A binder for this site has to solve a problem of mixed chemistry. The target, a CYTH domain-containing protein from a Poribacteria bacterium, presents a helix, a loop and neighboring strands, where aromatic rings and small nonpolar side chains sit among charged groups. Covering the greasy parts without stranding the polar ones is the challenge. Every structure and binding change described here is a model's prediction rather than an experimental observation.

The target sequence: MATNLEFKAHYQSLESLYPRLAELKATHRETVHQTDTYFYVAQVKDAAILETCKPRLKLREISEARHRVTSQDETDEAWLIYYERPNQSESRYSQYQLSKVSDPSTLKALLTVALGIETIVQKQREVWMFKNTRIHLDTVTDLGEFIELETVFQGQTEAEAADEHQHVKRTLHLGTADPVAVSYSDLVMQKS

The starting design, a 63-residue minibinder: MATPSERFEEIIAEYAEVAEGLSERRASDLRYYFDIARDAIANGDEDVIRSIFFVLDRFARSR

Predicted starting complex, target first:
């Protein structure tokens, strides 16, 4: 099980972050299209516990945005992801497990029958890196533009991770951003 | 294969044609990106060079 320190916010005009990313000396890693298919999760434990930290199960299908000039459905990489995250506006810890998927079409069909699809979220994600922090500039279909920070724990102390996370938030001026407490899947369902 | 300096000269020439149409804010951002590119090239910082060229390419395509 892995742990991230996460923050998400609406952000008007992601382009305006580039001077701050340059100041931070963050580096661009990739720009990808992601289709996240969220499945209903059977509740095995006390429902009161689940109210504060809703578990999520999603199949993430990833393709490179720069090399896609057609609407051809070609998946370069896929992951089955289970995670739990508090719905809160401030930075929060998330816990997750993931497994790489070799046949996402077959798995999607199986999980659709077994569990049912809750919602589908599509986005273009521009990934920037600063040390252990992934900085995501997201353009989410039907929802708009968002900034997301994920500080990954990889042997550093909790204090070191929190310090890095806050340094990134300050340098990107995210203290004035409009924070988002819920998942993209919740936002998509609210708009329908 | 173009060197980073050669590619930067091409980018400068491309932007010379459009610079006069930029708002003051965008012109200021462009100068800042050029400064970062120059420093990164001088220091041989390949990750920063690649990243700032990515920014400059997207800057050219936006309004």
């Amino acid at each position: 099980m892995a742990t991230n320190l996460e923050f998400k916010a609406h952000y008007q005009s992601l382009e305006s972050l580039y001077p701050r990313l340059a100041e931070l000396k963050a580096t661009h890693r990739e720009t990808v299209h992601q289709t996240d298919t969220y499945f209903y999760v059977a509740q095995v434990k006390d429902a009161a516990i689940l109210e504060t930290c809703k578990p999520r199960l999603k199949l993430r299908e990833i393709s490179e945005a720069r090399h896609r000039v057609t609407s051809q459905d070609e998946t370069d990489e896929a992951w089955l992801i289970y995670y739990e995250r508090p719905n809160q506006s401030e930075s929060r810890y998330s816990q997750y497990q993931l497994s790489k998927v070799s046949d996402p079409s077959t798995l999607k069909a199986l999980l659709t029958v077994a569990l049912g699809i809750e919602t589908i979220v599509q986005k273009q994600r521009e990934v920037w890196m600063f040390k252990n922090t992934r900085i995501h500039l997201d353009t989410v279909t039907d929802l708009g533009e968002f900034i997301e920070l994920e500080t990954v724990f990889q042997g550093q102390t909790e204090a070191e991770a929190a310090d890095e996370h806050q340094h990134v938030k300050r340098t990107l001026h995210l203290g004035t951003a409009d924070p988002v407490a819920v998942s993209y899947s919740d936002l998509v369902m609210q708009k329908s | 294969m173009a060197t980073p300096s050669e590619r930067f000269e091409e980018i400068i020439a491309e932007y010379a044609e459009v610079a006069e149409g930029l708002s003051e804010r965008r012109a200021s951002d462009l100068r800042y990106y050029f400064d970062i590119a120059r420093d990164a090239i001088a220091n041989g910082d390949e990750d920063v060079i690649r990243s700032i060229f990515f920014v400059l390419d997207r800057f050219a395509r936006s309004r």

The binder meets the target with its second and third helices. Helix 2 lies along the target's helix, from E15 to A22, while helix 3 reaches across to T27, H28, E126 and W128 on the target's strands. In each round, a script mutates the running best, and the variant is compared with it.

Does D29W+D45E hurt or help the binder's grip on the target?

Prediction: It helps. In helix 2, the binder's D29 only grazes the target's P19, whereas W29 rests against both P19 and E15. The binder's I36 also picks up the target's E23. Position 45, in a loop, makes no lasting contact as either residue. A broad ring covering proline, in place of an acid near a glutamate, is the likelier source of the gain, though neither mutation is tested alone. Both carry forward in the new running best.

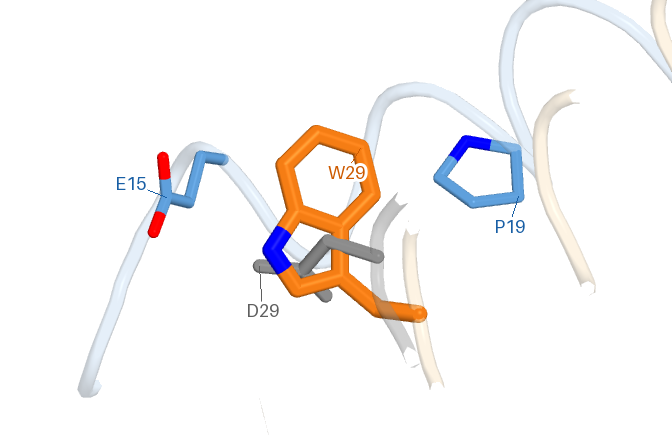
D29W beside the target's E15 and P19, with the old binder laid onto the new pose; the old side chain is gray, the new one orange and the target's residues blue. Only one of the repeated predictions is pictured each time, with dashes for its possible hydrogen bonds; the description keeps to bonds found in a majority of the models.

Suppose F54M is introduced into the binder. What happens to its binding?

Prediction: It probably weakens. From helix 3, F54 lies against the target's H28, E126 and W128. Methionine keeps the two aromatic neighbors but loses E126, and a new salt bridge from the binder's E45 to the target's K25 does not compensate. A flat, rigid ring seems to fill this spot better than a flexible chain, so F54 stays.

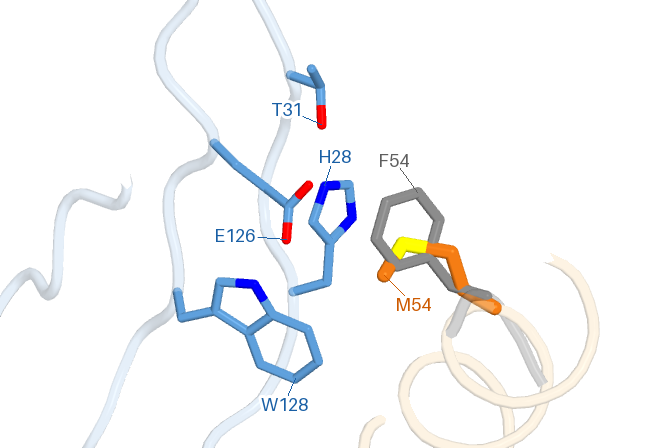
F54M with the target's H28, T31, E126 and W128.

Would you expect Y33S to loosen the binder's hold?

Prediction: Yes, it loosens. Y33, in helix 2, covers the target's Y18 and P19, while serine makes no steady contact. The binder's D39 and E45 both pair with the target's K25 in this variant, but apparently cannot make up for the uncovered nonpolar surface. Tyrosine is kept.

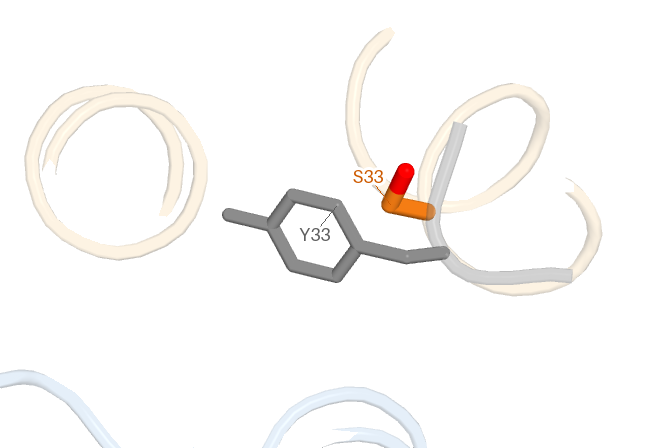
Y33S, with the old binder laid onto the new pose and no target residue close enough to draw.

Say the budget only covers variants that improve binding. Does R50V qualify?

Prediction: It doesn't; binding drops sharply. R50 reaches from helix 3 to hydrogen-bond with the backbone of the target's H28. Valine is short, has no side-chain donor and loses touch with the target. That bond to a strand may help fix the helix in place, and R50 remains.

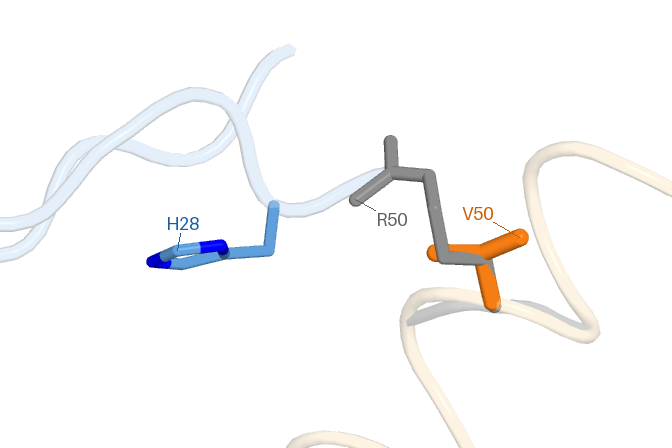
R50V beside the target's H28.

Is V48A+F54Q a help or a hindrance to binding?

Prediction: A severe hindrance. In the running best, the binder's V48 leans on the target's K25, and F54 sits against H28, E126 and W128. With one shortened and the other made polar, the model cannot place the binder reliably, so there are no new contacts to interpret. Lost nonpolar packing along helix 3 is a plausible cause, but the blame cannot be divided. The pair is dropped.

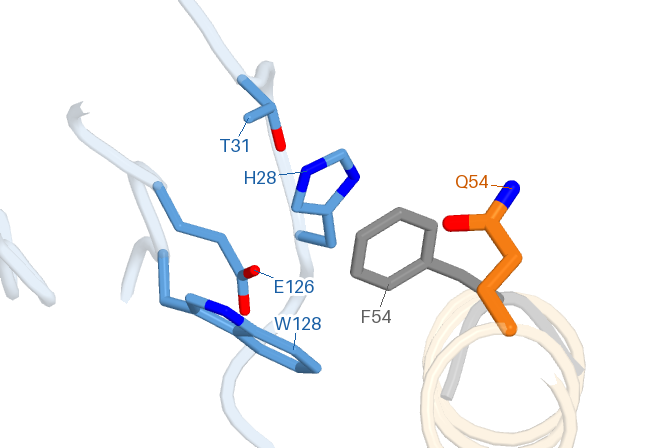
F54Q near the target's H28, T31, E126 and W128, with the variant laid onto the earlier design's pose.

What happens to binding if the binder takes on W29Y+V55I?

Prediction: Probably little change at all. The binder's Y29 still covers the target's P19 but gives up E15, while I55 in helix 3 touches Y18 and W128 just as valine does. Elsewhere, the binder's D39 and E45 pair with K25, I52 meets A22, and I36 leaves E23. Both swaps preserve the side chain's character, which may explain the tie, although opposing effects could cancel. The running best is unchanged.

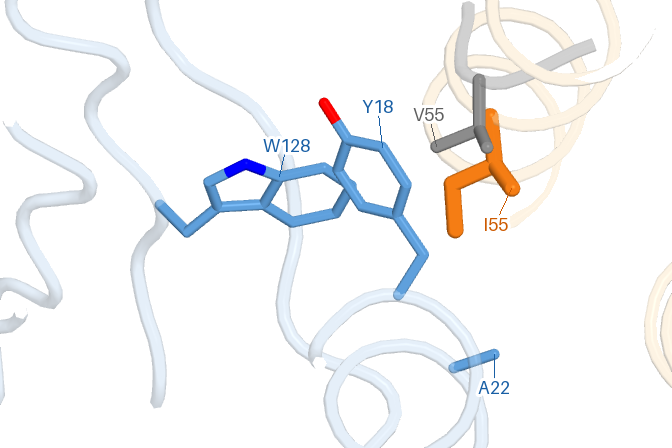
V55I with the target's Y18, A22 and W128.

Should R26G+R58E be expected to loosen the hold?

Prediction: Yes, drastically, and no trustworthy pose emerges. The binder's R26, in helix 2, forms a salt bridge with the target's E15. R58, in helix 3, forms one with E126, and also lies against Y18 and hydrogen-bonds to it. Glycine removes one positive charge and tends to destabilize helices, while glutamate would put an acid opposite an acid. Either could be responsible, and both arginines stay.

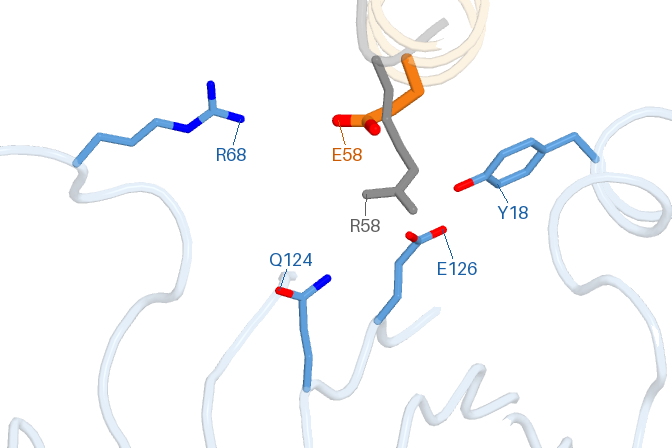
R58E with the target's Y18, R68, Q124 and E126.

If only stronger binders make the cut, does R50Y+F54I get through?

Prediction: It doesn't; binding falls steeply, and the binder's placement becomes uncertain. Tyrosine may be unable to reproduce R50's hydrogen bond to the target's H28 backbone, and branched isoleucine lacks the flat face that F54 offers H28, E126 and W128. Other substitutions at each position already fare worse on their own, so both may contribute. Neither is kept.

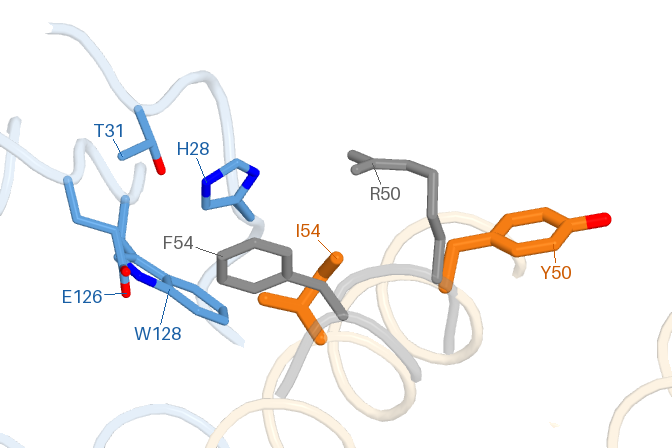
F54I and R50Y with the target's H28, T31, E126 and W128.

Does R26H+F54Q help binding or hurt it?

Prediction: It hurts badly, leaving no dependable model of the complex. Histidine is shorter than arginine and mostly uncharged at neutral pH, making it a doubtful partner for the target's E15. Glutamine again replaces the ring beside the target's H28 and W128. Their separate costs are unknown, and the running best stands.

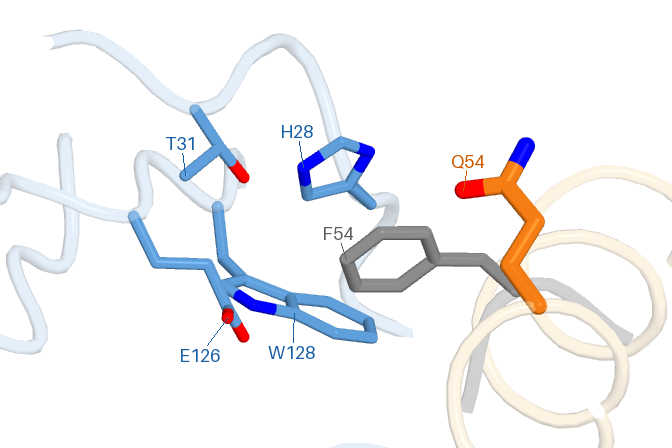
F54Q beside the target's H28, T31, E126 and W128, with the variant laid onto the earlier design's pose.

Suppose the binder carries Y33F+F54Q. How does its binding respond?

Prediction: It likely weakens a great deal, and the pose cannot be pinned down. Y33F removes only a hydroxyl from the ring facing the target's Y18 and P19, whereas F54Q removes the whole ring facing H28 and W128. Every variant carrying F54Q fares this way, which casts suspicion on it without isolating it. This pair is discarded too.

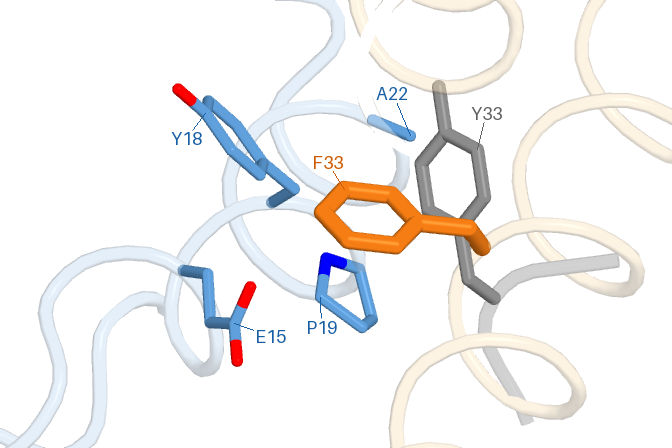
Y33F near the target's E15, Y18, P19 and A22, with the variant laid onto the earlier design's pose.

Would you expect Y32I to slacken the binder's grip?

Prediction: No, it tightens it. In helix 2, Y32 rests on the target's P19 and hydrogen-bonds to R20. Isoleucine gives up that bond but keeps P19 and adds E23, which the binder's I36 no longer touches. The binder's W29 now reaches S16 as well, and D39 and E45 pair with K25, although those bridges also appear in unimproved variants. The more compact side chain may let the helices settle together better. Y32I joins the running best.

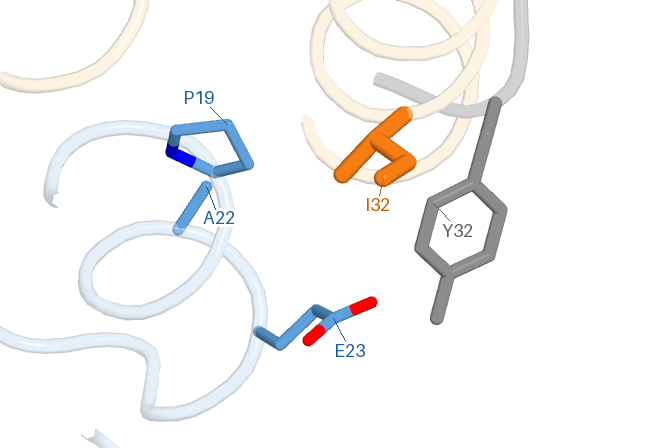
Y32I with the target's P19, A22 and E23, with the old binder laid onto the new pose.

On a budget reserved for better binders, does V55L qualify?

Prediction: It doesn't; binding is about flat. Leucine meets the target's Y18 and W128 just as valine does, and the binder's I36 regains E23 to no evident benefit. These rings seem content with any of the branched nonpolar residues tried. V55 stays.

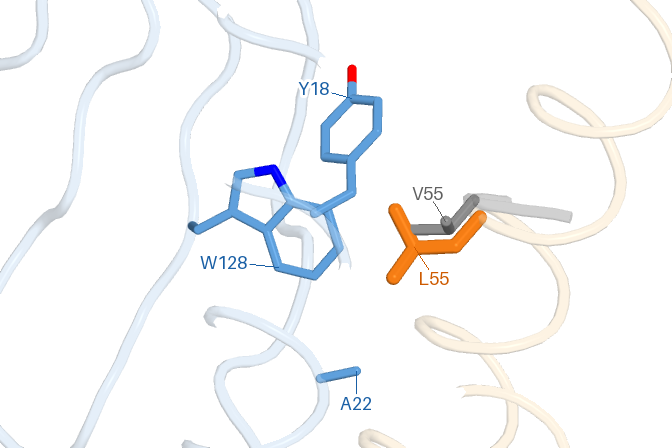
V55L with the target's Y18, A22 and W128.

Does I36V+V55L hurt or help the interaction?

Prediction: Neither. The binder's V36, in helix 2, still touches the target's A22, and L55 still touches Y18 and W128. Since V55L alone changes little, the methyl group lost at position 36 looks dispensable. The running best carries on without either mutation.

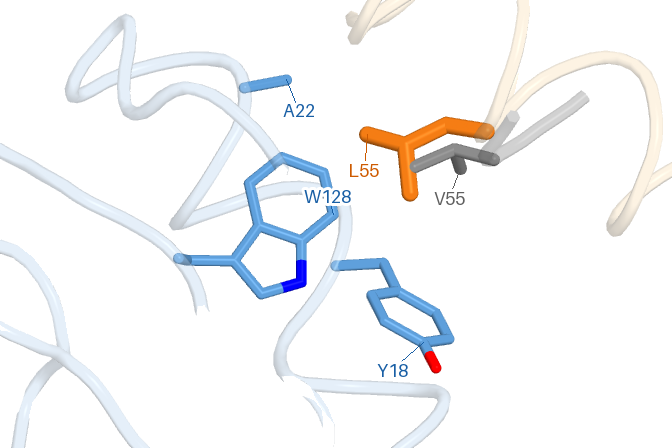
V55L, here paired with I36V, beside the target's Y18, A22 and W128.

Suppose R26K goes into the binder. What becomes of its binding?

Prediction: It probably weakens substantially. Lysine keeps the salt bridge to the target's E15, yet the binder's S62 loses its hydrogen bond to that same glutamate, I32 slips off E23, and I52 leaves A22. Arginine's broad, flat charged group may hold a geometry that lysine cannot, though the contacts do not fully explain so large a drop. R26 is retained.

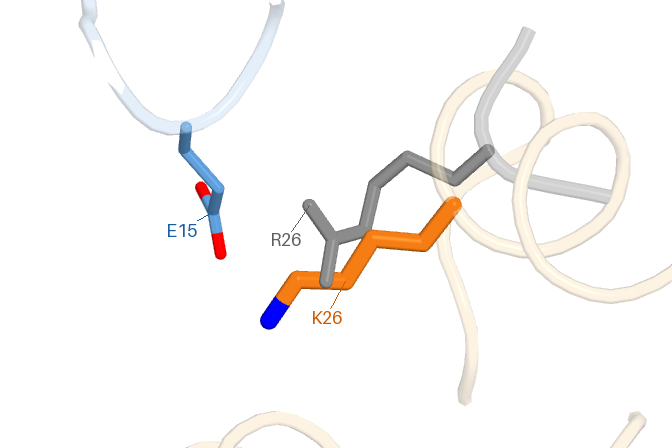
R26K beside the target's E15.

Would Y33F by itself loosen the hold?

Prediction: Yes, it loosens. Phenylalanine covers the target's Y18, P19 and A22, as tyrosine does in the running best, but the binder's I32 loses E23 and S62 loses its bond to E15. Tyrosine's hydroxyl has no evident bonding partner on the target, so the cause is unclear; it may subtly influence how the binder sits. Y33 stays.

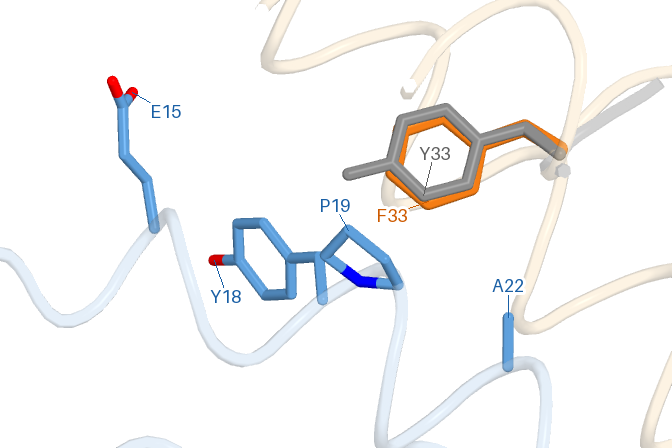
Y33F with the target's E15, Y18, P19 and A22.

With room only for improvements in binding, does I36V alone qualify?

Prediction: It doesn't; binding is roughly level. Valine preserves the contact with the target's A22, and nothing else shifts. Either side chain appears large enough to meet alanine's methyl group, and I36 remains.

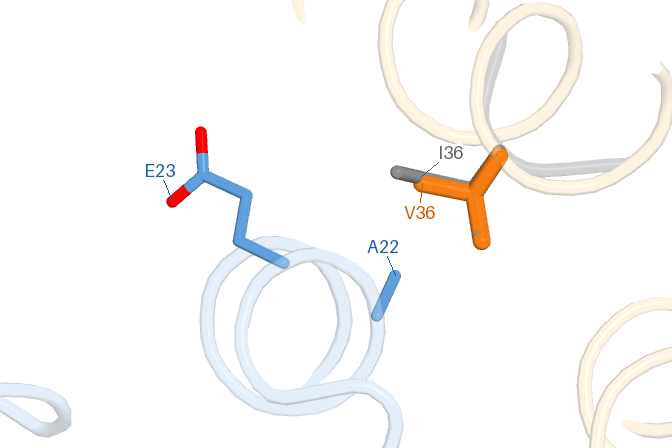
I36V with the target's A22 and E23.

The best design overall carries D29W+Y32I+D45E. It is predicted to bind far better than the starting design, with a confidently modelled interface.

Its sequence: MATPSERFEEIIAEYAEVAEGLSERRASWLRIYFDIARDAIANGEEDVIRSIFFVLDRFARSR

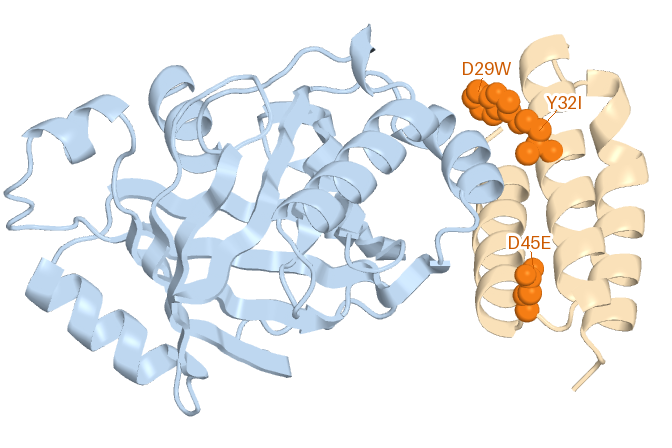
The whole final complex, with the target pale blue, the binder pale orange and the side chains that differ from the start as orange spheres.

On the target's helix, the predictions favor nonpolar cover around P19: a large ring at binder position 29, isoleucine over tyrosine at 32, and tyrosine at 33, which also meets Y18 and A22. On the strands, they favor phenylalanine at binder position 54, against H28, E126 and W128. Branched nonpolar residues suit positions 36 and 55, with little preference among those tried.

Around that packing, the predictions favor arginine at binder position 26 for the target's E15, and at 50 for the H28 backbone. R58, opposite E126, also looks worth keeping, though it is only changed as part of a pair. The binder's D39 and E45 complement the target's K25, but those bridges do not rescue lost packing. The changes to avoid are shortening position 50, removing the ring at 54, and assuming that near matches are safe: lysine at 26 and phenylalanine at 33 keep their own contacts, yet both are predicted to weaken binding.